Side-chain substitutions in an antibody Fv directed at a Chryseobacterium TonB protein

The target was the C-terminal region of a TonB protein from Chryseobacterium: MKNFIIFLGIFLNITTFGQQKEVKNENPKSISEVPNLAELRTKMKLDDVVTQADTAPEFPGGMEAFYRTFGEKMDVIEEKSRKINVRVYFIVEKNGFVRYVTALGENKKHLQAAETAIRRMFVRWKPAMINNEPVRFLYTFPLALKKY

The starting Fv, with its heavy chain (HC) and light chain (LC) each numbered sequentially, was: VH: DVQLQESGPSLVKPSQTLSLTCSVTGDSMFIIFWSWIRKFPGNRLEYMGYVFLTGLTNYNPSLKSRISITRDTSKNQYYLDLNSVTTEDTATYYCANNNFYYWGQGTLVTVSA VL: DIVLTQSPATLSVTPGNSVSLSCRASQSVYIDLHWYQQKSHESPRLLIKFASTSVSGIPSRFSGSGSGTDFTLSINSVETEDFGMYFCQQTQSRPHTFGGGTKLEIK

This is the structural model for those sequences.
């Protein structure tokens, strides 16, 4: 049982001599392209919510810091499952606070661990902006891990 | 249950590189962080750093230029390299994972001429 | 770096009595404070995570409280197996840091 595969949907590239590639934004291009949208609508209010903006919402220290902090806050998952396959959703509100934290997938323990990790972040984000006005922004990312 | 086991030399000369391996056995959890911690004589604990499952690392600034933490995903192992050691690096070295839920047994490394 | 100050440095107790161990942070760590036990010749064992959350397999006589800068580990009715070192750790800010420890010993 040797290999773990992770898919977070964001890649960082560091080049020699200080050049950097922009971190790819894998957020859906529109609300209609959000995975599991029908189920998600039963769990959160999506009125006036966007998935793209002039300025994306930003966690303190950037999205790299967000993913590391997510990992740091995630509980140990002890079970026989050979994989974790969860998609996490939340809204960054206009005031920078996160609401409607929702994880979807088949395993309730994995959902709870992912949601708890987000809720343990007592942090105010920079909100997303369109035309210098804050907007409600739906962020989503996959969490996929396998044991081989 | 998951078990972690440190391995490597127990004696290293000053100016050399300290190299340790953590072997992970068992199959009951997903590991997200691979961390190294050391305990100095006198019971002071120091968090040395981690490698995250994306390959991103975070090192204690006091060790930045000397430390490297890497992993081999095919062997279920991860490694500590600490360059240019001095006698002040004498400590018990622990590997640990996932918010330190599991710790290895520790290995004493003495740095001495 | 965030400094964690544990007090007292040594605590002598008769088995059966209850004790409280203090950990004070130099700045707020919110709830990102964890407690460990380390007995002689053993590795540390996590007792309490995120200030007050219980850990599977840890006796219920161990409990944690506090937030911000002041944290307490309580051991209700200390047993002989509880003697050893106790450390707090913060994970709010990098580098993650540990307190200097409290030695719990038989009176």
């Amino acid at each position: 049982m040797k290999n773990f595969i992770i898919f977070l949907g964001i890649f960082l590239n560091i080049t020699t001599f200080g050049q950097q590639k922009e971190v790819k934004n894998e957020n859906p291009k529109s609300i209609s392209e959000v995975p599991n949208l029908a189920e998600l609508r039963t769990k959160m209010k999506l009125d006036d919510v966007v998935t793209q903006a002039d300025t994306a919402p930003e966690f303190p220290g950037g999205m790299e810091a967000f993913y590391r902090t997510f990992g740091e806050k995630m509980d140990v998952i002890e079970e026989k499952s050979r994989k974790i396959n969860v998609r996490v959703y939340f809204i960054v509100e206009k005031n920078g606070f996160v609401r409607y934290v929702t994880a979807l997938g088949e395993n309730k323990k994995h959902l709870q661990a992912a949601e708890t990790a987000i809720r343990r972040m007592f942090v105010r984000w920079k909100p997303a902006m369109i035309n210098n006005e804050p907007v409600r922004f739906l962020y989503t990312f996959p969490l996929a891990l396998k044991k081989y | 249950d998951v078990q972690l086991q440190e391995s490597g030399p127990s004696l290293v000369k000053p100016s050399q590189t300290l190299s340790l391996t953590c072997s992970v056995t068992g199959d009951s959890m997903f590991i997200i962080f691979w961390s190294w911690i050391r305990k100095f004589p006198g019971n002071r604990l120091e968090y040395m750093g981690y490698v995250f499952l994306t390959g991103l690392t975070n090192y204690n600034p006091s060790l930045k230029s000397r430390i490297s933490i890497t992993r081999d995903t095919s062997k279920n192992q991860y490694y500590l390299d600490l360059n240019s050691v001095t006698t002040e690096d004498t400590a018990t070295y622990y590997c640990a994972n996932n918010n330190f839920y599991y710790w290895g047994q520790g290995t004493l490394v003495t740095v001495s001429a | 770096d965030i400094v964690l100050t544990q007090s007292p440095a040594t605590l002598s107790v008769t088995p059966g009595n209850s004790v409280s161990l203090s950990c004070r942070a130099s700045q707020s760590v919110y709830i990102d404070l964890h407690w460990y036990q380390q007995k002689s010749h053993e590795s540390p064992r996590l007792l309490i995570k995120f200030a007050s959350t219980s850990v599977s397999g840890i006796p219920s006589r161990f409990s944690g409280s506090g937030s911000g800068t002041d944290f307490t580990l309580s051991i209700n009715s200390v047993e002989t197996e509880d003697f050893g070192m106790y450390f707090c750790q913060q994970t709010q800010s990098r580098p993650h840091t540990f307190g200097g420890g409290t030695k719990l010993e038989i009176k």

None of these antibodies was made or assayed, and all structures and binding effects are predictions.

1. The first mutant combined HC F30Y and HC Y50F. Phe30 had rested against target residues Arg82 to Ile84 and Leu145 to Lys147, while Tyr50 had lain against target Arg68 and hydrogen-bonded to Glu72. Computed binding went down sharply from the starting design. No reliable complex emerged, but adding a hydroxyl at a snug site, or removing the one that bonded to Glu72, could each have been costly.

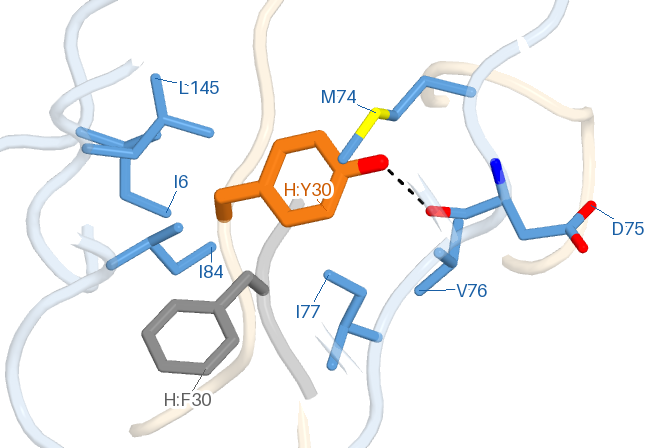
HC F30Y is shown with the old side chain gray, the new one orange and target residues, including Val76, Ile84 and Leu145, blue. Here and below, any dashes link polar atoms that lie close in one sampled model; the text goes by what most predictions agree on, which may be fewer bonds.

2. HC Y50L and HC F52L replaced Tyr50, the partner of target Arg68 and Glu72, and Phe52, which had contacted target Leu8, Tyr67 and Arg68. This mutant ranked far worse than the start and could not be placed with confidence. Leucine offers neither the ring nor the hydroxyl of Tyr50, a plausible cause, although the substitutions were not separated.

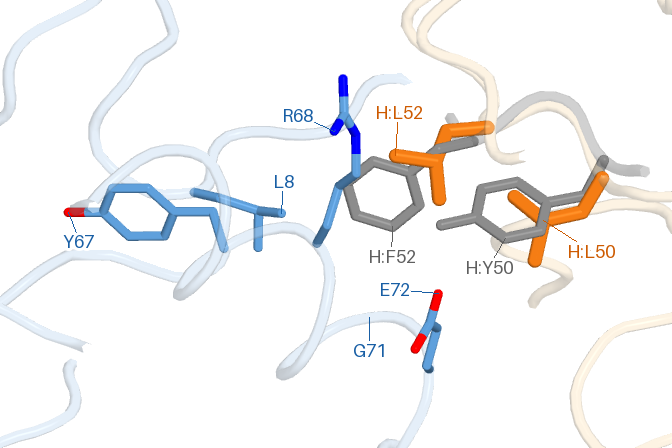
HC F52L and Y50L are shown with target Tyr67, Arg68 and Glu72.

3. HC D27L, LC D32L and LC R94V put aliphatic side chains in place of residues that had formed salt bridges with target Arg82, Lys73 and Glu72, respectively. Predicted affinity was lower than at the start. The binding geometry was uncertain; leaving a target charge such as Lys73 without a polar partner may have contributed.

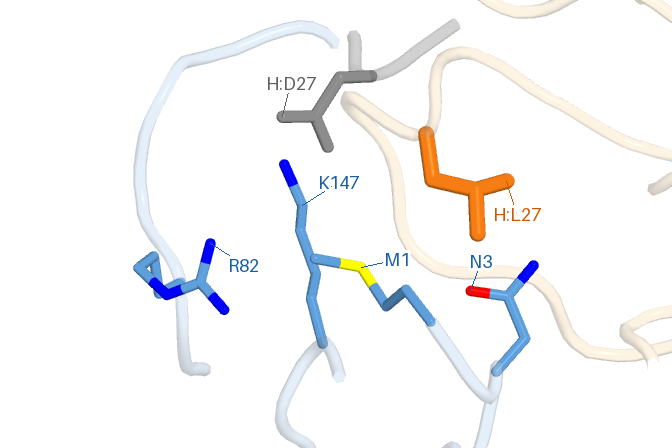
HC D27L is shown with target Arg82 and Lys147.

4. HC Y50W enlarged the ring beside target Arg68 and Glu72, and HC L53I altered a residue touching target Ile6. The mutant ranked far below the starting design. Its contacts could not be established, but every mutant lacking Tyr50 had now fared badly, suggesting that this site needed both the size and the hydroxyl of tyrosine.

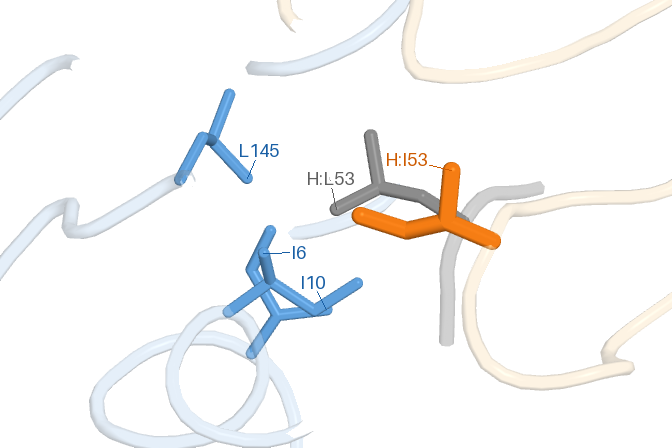
HC L53I is shown with target Ile6, Ile10 and Leu145.

5. LC D32S was paired with LC T53E. Asp32 had formed a salt bridge with target Lys73, whereas Thr53 had no persistent contact. Computed binding went up, and this mutant became the running best. Ser32 hydrogen-bonded to Lys73, and Glu53 formed a salt bridge with target Arg120 despite the like charge of nearby target Asp75. LC Gln92 gained a hydrogen bond to the backbone of target Met121, while HC Asp27 and Tyr50 lost contact with target Arg82 and Arg68, respectively. Engaging Arg120 while keeping a polar partner for Lys73 probably outweighed those losses.

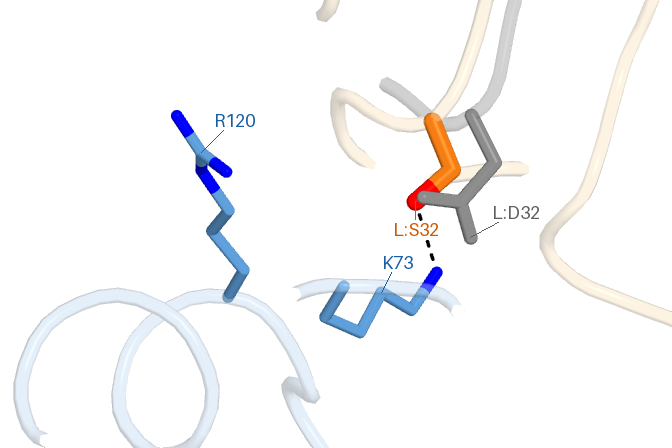
LC D32S is shown with target Lys73 and Arg120.

6. The next mutant carried HC F52L, L56Y and Y101L, at residues that had touched target Arg68, Glu64 and Val76, respectively. It ranked about level with the running best and was not retained. Leu52 only grazed target Phe11 and Leu101 had no lasting contact, but Tyr56 lay against Arg68 and hydrogen-bonded to it. HC Leu53, Thr54 and Asn98 also gained contacts with target Ile6, Phe11 and the Met74 backbone, so gains may have offset losses.

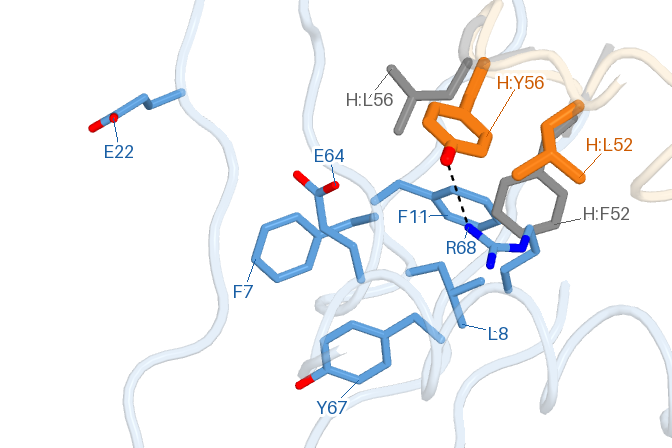
HC L56Y and F52L are shown with target Phe11, Glu64 and Arg68.

7. LC Q92K and LC R94Q changed Gln92, which had hydrogen-bonded to target Lys73 and the Met121 backbone, and Arg94, which had formed a salt bridge with target Glu72. Predicted affinity was essentially unchanged, and the running best stood. Lys92 merely brushed Lys73 and Met121 to Val123, while Gln94 hydrogen-bonded to Glu72. LC Ile31 left target Phe122, and HC Leu53 reached target Ile6. Neither original side chain appeared indispensable.

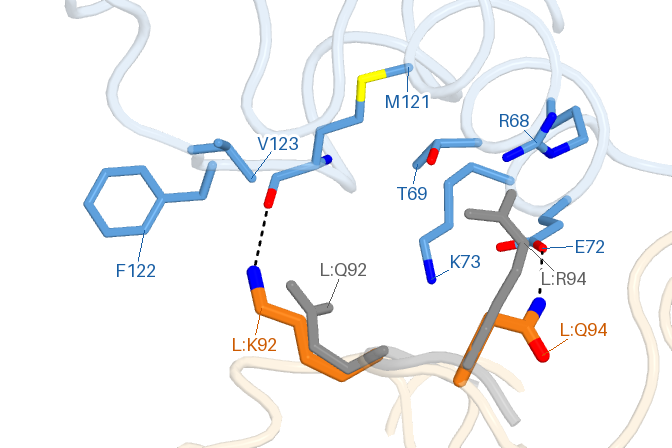
LC Q92K and R94Q are shown with target Glu72, Lys73 and Met121.

8. HC L56H was combined with LC F50D. Leu56 had contacted target Glu64, and Phe50 had lain against target Lys73 and Arg120. Computed binding fell steeply relative to the running best, and no dependable structure was obtained. Although aspartate might seem suited to these basic neighbours, their long side chains probably favored a broad aromatic surface. A contribution from His56 could not be excluded.

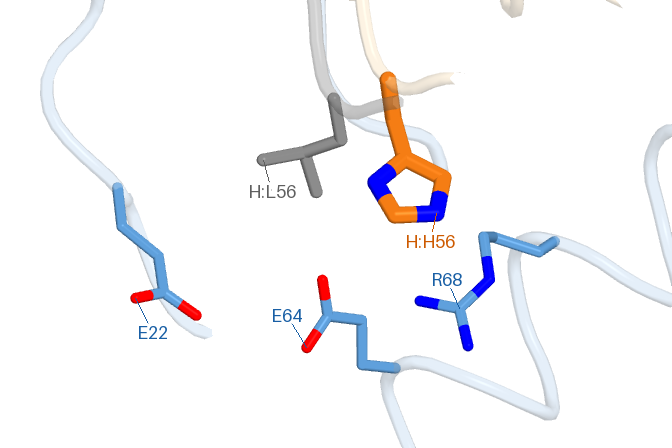
HC L56H is shown with target Glu22, Glu64 and Arg68.

9. HC D27P, M29R and F33L all fell in the first heavy-chain binding loop. In the running best, Asp27 had no stable partner, Met29 touched target Glu79, and Phe33 covered target Gly71 and Glu72. The ranking hardly moved, and the substitutions were set aside. Pro27 likewise lacked a partner, Arg29 lay against target Glu78, and Leu33 preserved the contacts of Phe33, suggesting that a ring was not essential there. Nearby, HC Phe52 moved from target Arg68 to Gly71, and HC Ile32 and Leu53 reached target Met74 and Ile6.

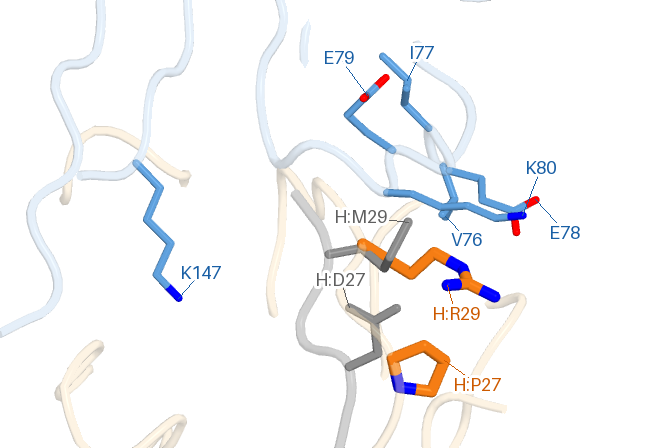
HC M29R and D27P are shown with target Glu78, Glu79 and Lys147.

10. HC L53I returned, now with HC L56S. Leu53 had only skimmed target Leu12 and Leu145, and Leu56 had rested on target Glu64. The mutant ranked better and became the running best. Ile53 settled against target Ile6, Ser56 lightly touched Glu64 and Arg68, and HC Tyr50 regained its contact with Arg68. A better hydrophobic fit at 53, a small polar residue beside the charged pair, or both may have helped. The result also pointed to Y50W as the likelier liability in mutant 4.

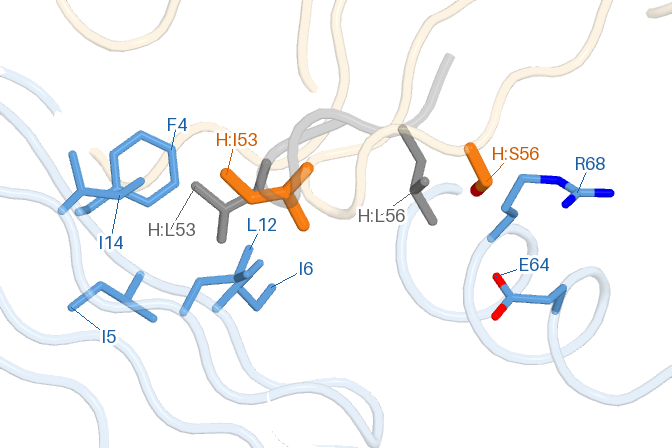
HC L53I and L56S are shown with target Ile6, Leu12, Glu64 and Arg68.

11. HC I32L was introduced with LC A51V and LC R94Y. Ile32 had touched target Gly71, and Ala51 had no regular contact. Arg94 had bonded to target Thr69 and Glu72 but sat near the like charge of target Arg68. Predicted affinity was higher, and all three substitutions entered the running best. Leu32 reached target Met74 as well as Gly71, and LC Ile31 gained contact with target Arg120, whereas neither Val51 nor Tyr94 engaged the target consistently. Added hydrophobic contact and relief of repulsion were both plausible explanations.

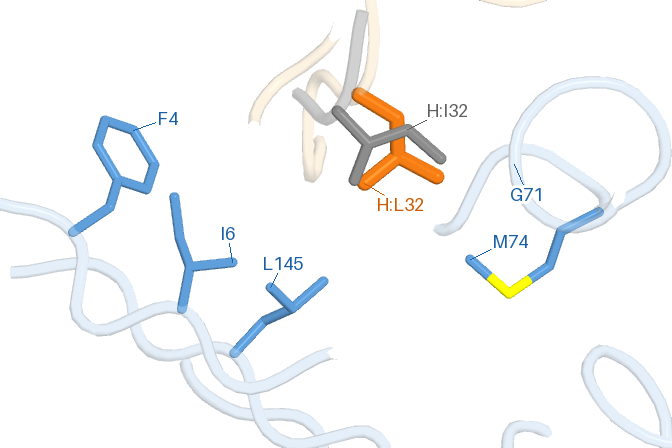
HC I32L is shown with target Gly71 and Met74.

12. HC M29S and HC N98S shortened residues that had both lain against target Val76; the Met29 backbone had also hydrogen-bonded to target Lys147. Computed binding stayed about the same, so the running best was kept. Ser29 retained the backbone bond, which needs no particular side chain, and Ser98 made only glancing contact with Val76. The lost packing apparently mattered little.

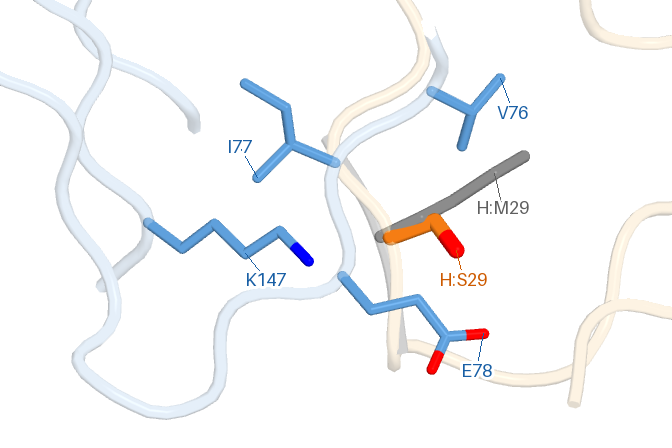
HC M29S is shown with target Val76 and Lys147.

13. HC S28Y, M29D and S56H were made together. Ser28 had brushed target Ile77 to Glu79, Met29 had engaged target Val76 and Lys147, and Ser56 had touched target Glu64. The mutant ranked on a par with the running best and did not replace it. The antibody shifted, placing Tyr28 against target Glu78 to Lys80, while His56 grazed target Glu22. Asp29 hydrogen-bonded to target Ser81, His110 and the neighbouring backbone, but approached the negative charge of Glu79. HC Phe30 exchanged target Arg82 and Lys83 for Met74, His110 and Ala113, and HC Asp27 lost its salt bridge to Arg82. The new contacts seemed only to compensate for those surrendered.

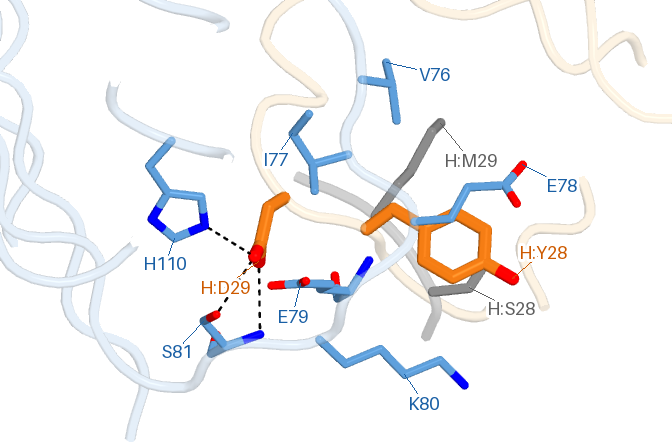
HC M29D and S28Y are shown with target Glu78, Glu79, Ser81 and His110, the old binder being laid onto the new pose.

14. LC Y30F and LC H96F altered the rings that had contacted target Phe122 and Glu72, respectively. There was no appreciable change in predicted affinity, and the running best remained. Both phenylalanines kept those contacts, although HC Asp27 lost its salt bridge to target Arg82. The polar groups of the original rings therefore seemed dispensable.

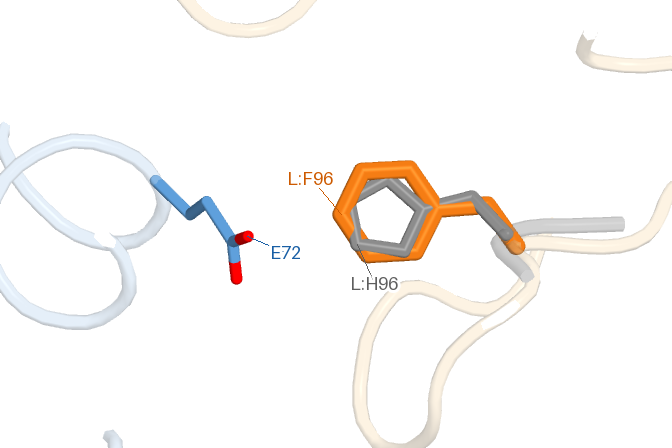
LC H96F is shown with target Glu72.

The best design overall was mutant 11, which ranked far better than the start and had a confidently modelled interface. It carried HC I32L, L53I and L56S with LC D32S, A51V, T53E and R94Y: VH: DVQLQESGPSLVKPSQTLSLTCSVTGDSMFILFWSWIRKFPGNRLEYMGYVFITGSTNYNPSLKSRISITRDTSKNQYYLDLNSVTTEDTATYYCANNNFYYWGQGTLVTVSA VL: DIVLTQSPATLSVTPGNSVSLSCRASQSVYISLHWYQQKSHESPRLLIKFVSESVSGIPSRFSGSGSGTDFTLSINSVETEDFGMYFCQQTQSYPHTFGGGTKLEIK

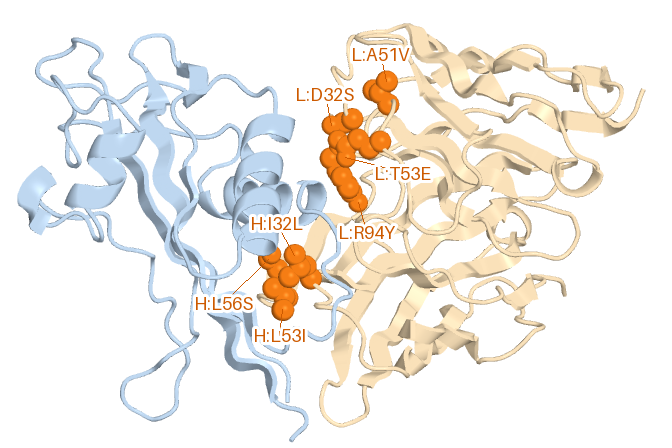
The final complex is shown with the target pale blue, the binder pale orange and the side chains that differ from the start as orange spheres.

Overall, the predictions favored keeping three aromatic residues: HC Phe30 against the target strands around Ile84 and Leu145, HC Tyr50 at target Arg68 and Glu72, and LC Phe50 against target Lys73 and Arg120. Around them, the better designs had a polar partner for Lys73 at LC 32, an acid facing Arg120 at LC 53, aliphatic residues at HC 32 and 53, a small polar residue at HC 56 and an uncharged one at LC 94. Because substitutions always came in groups, these individual assignments remained inferences. HC 29, 33 and 52 tolerated change without net benefit. The predictions argued against stripping several salt bridges at once in favor of hydrophobic residues and, above all, against replacing the three key aromatics, even with a similar ring or a seemingly complementary charge.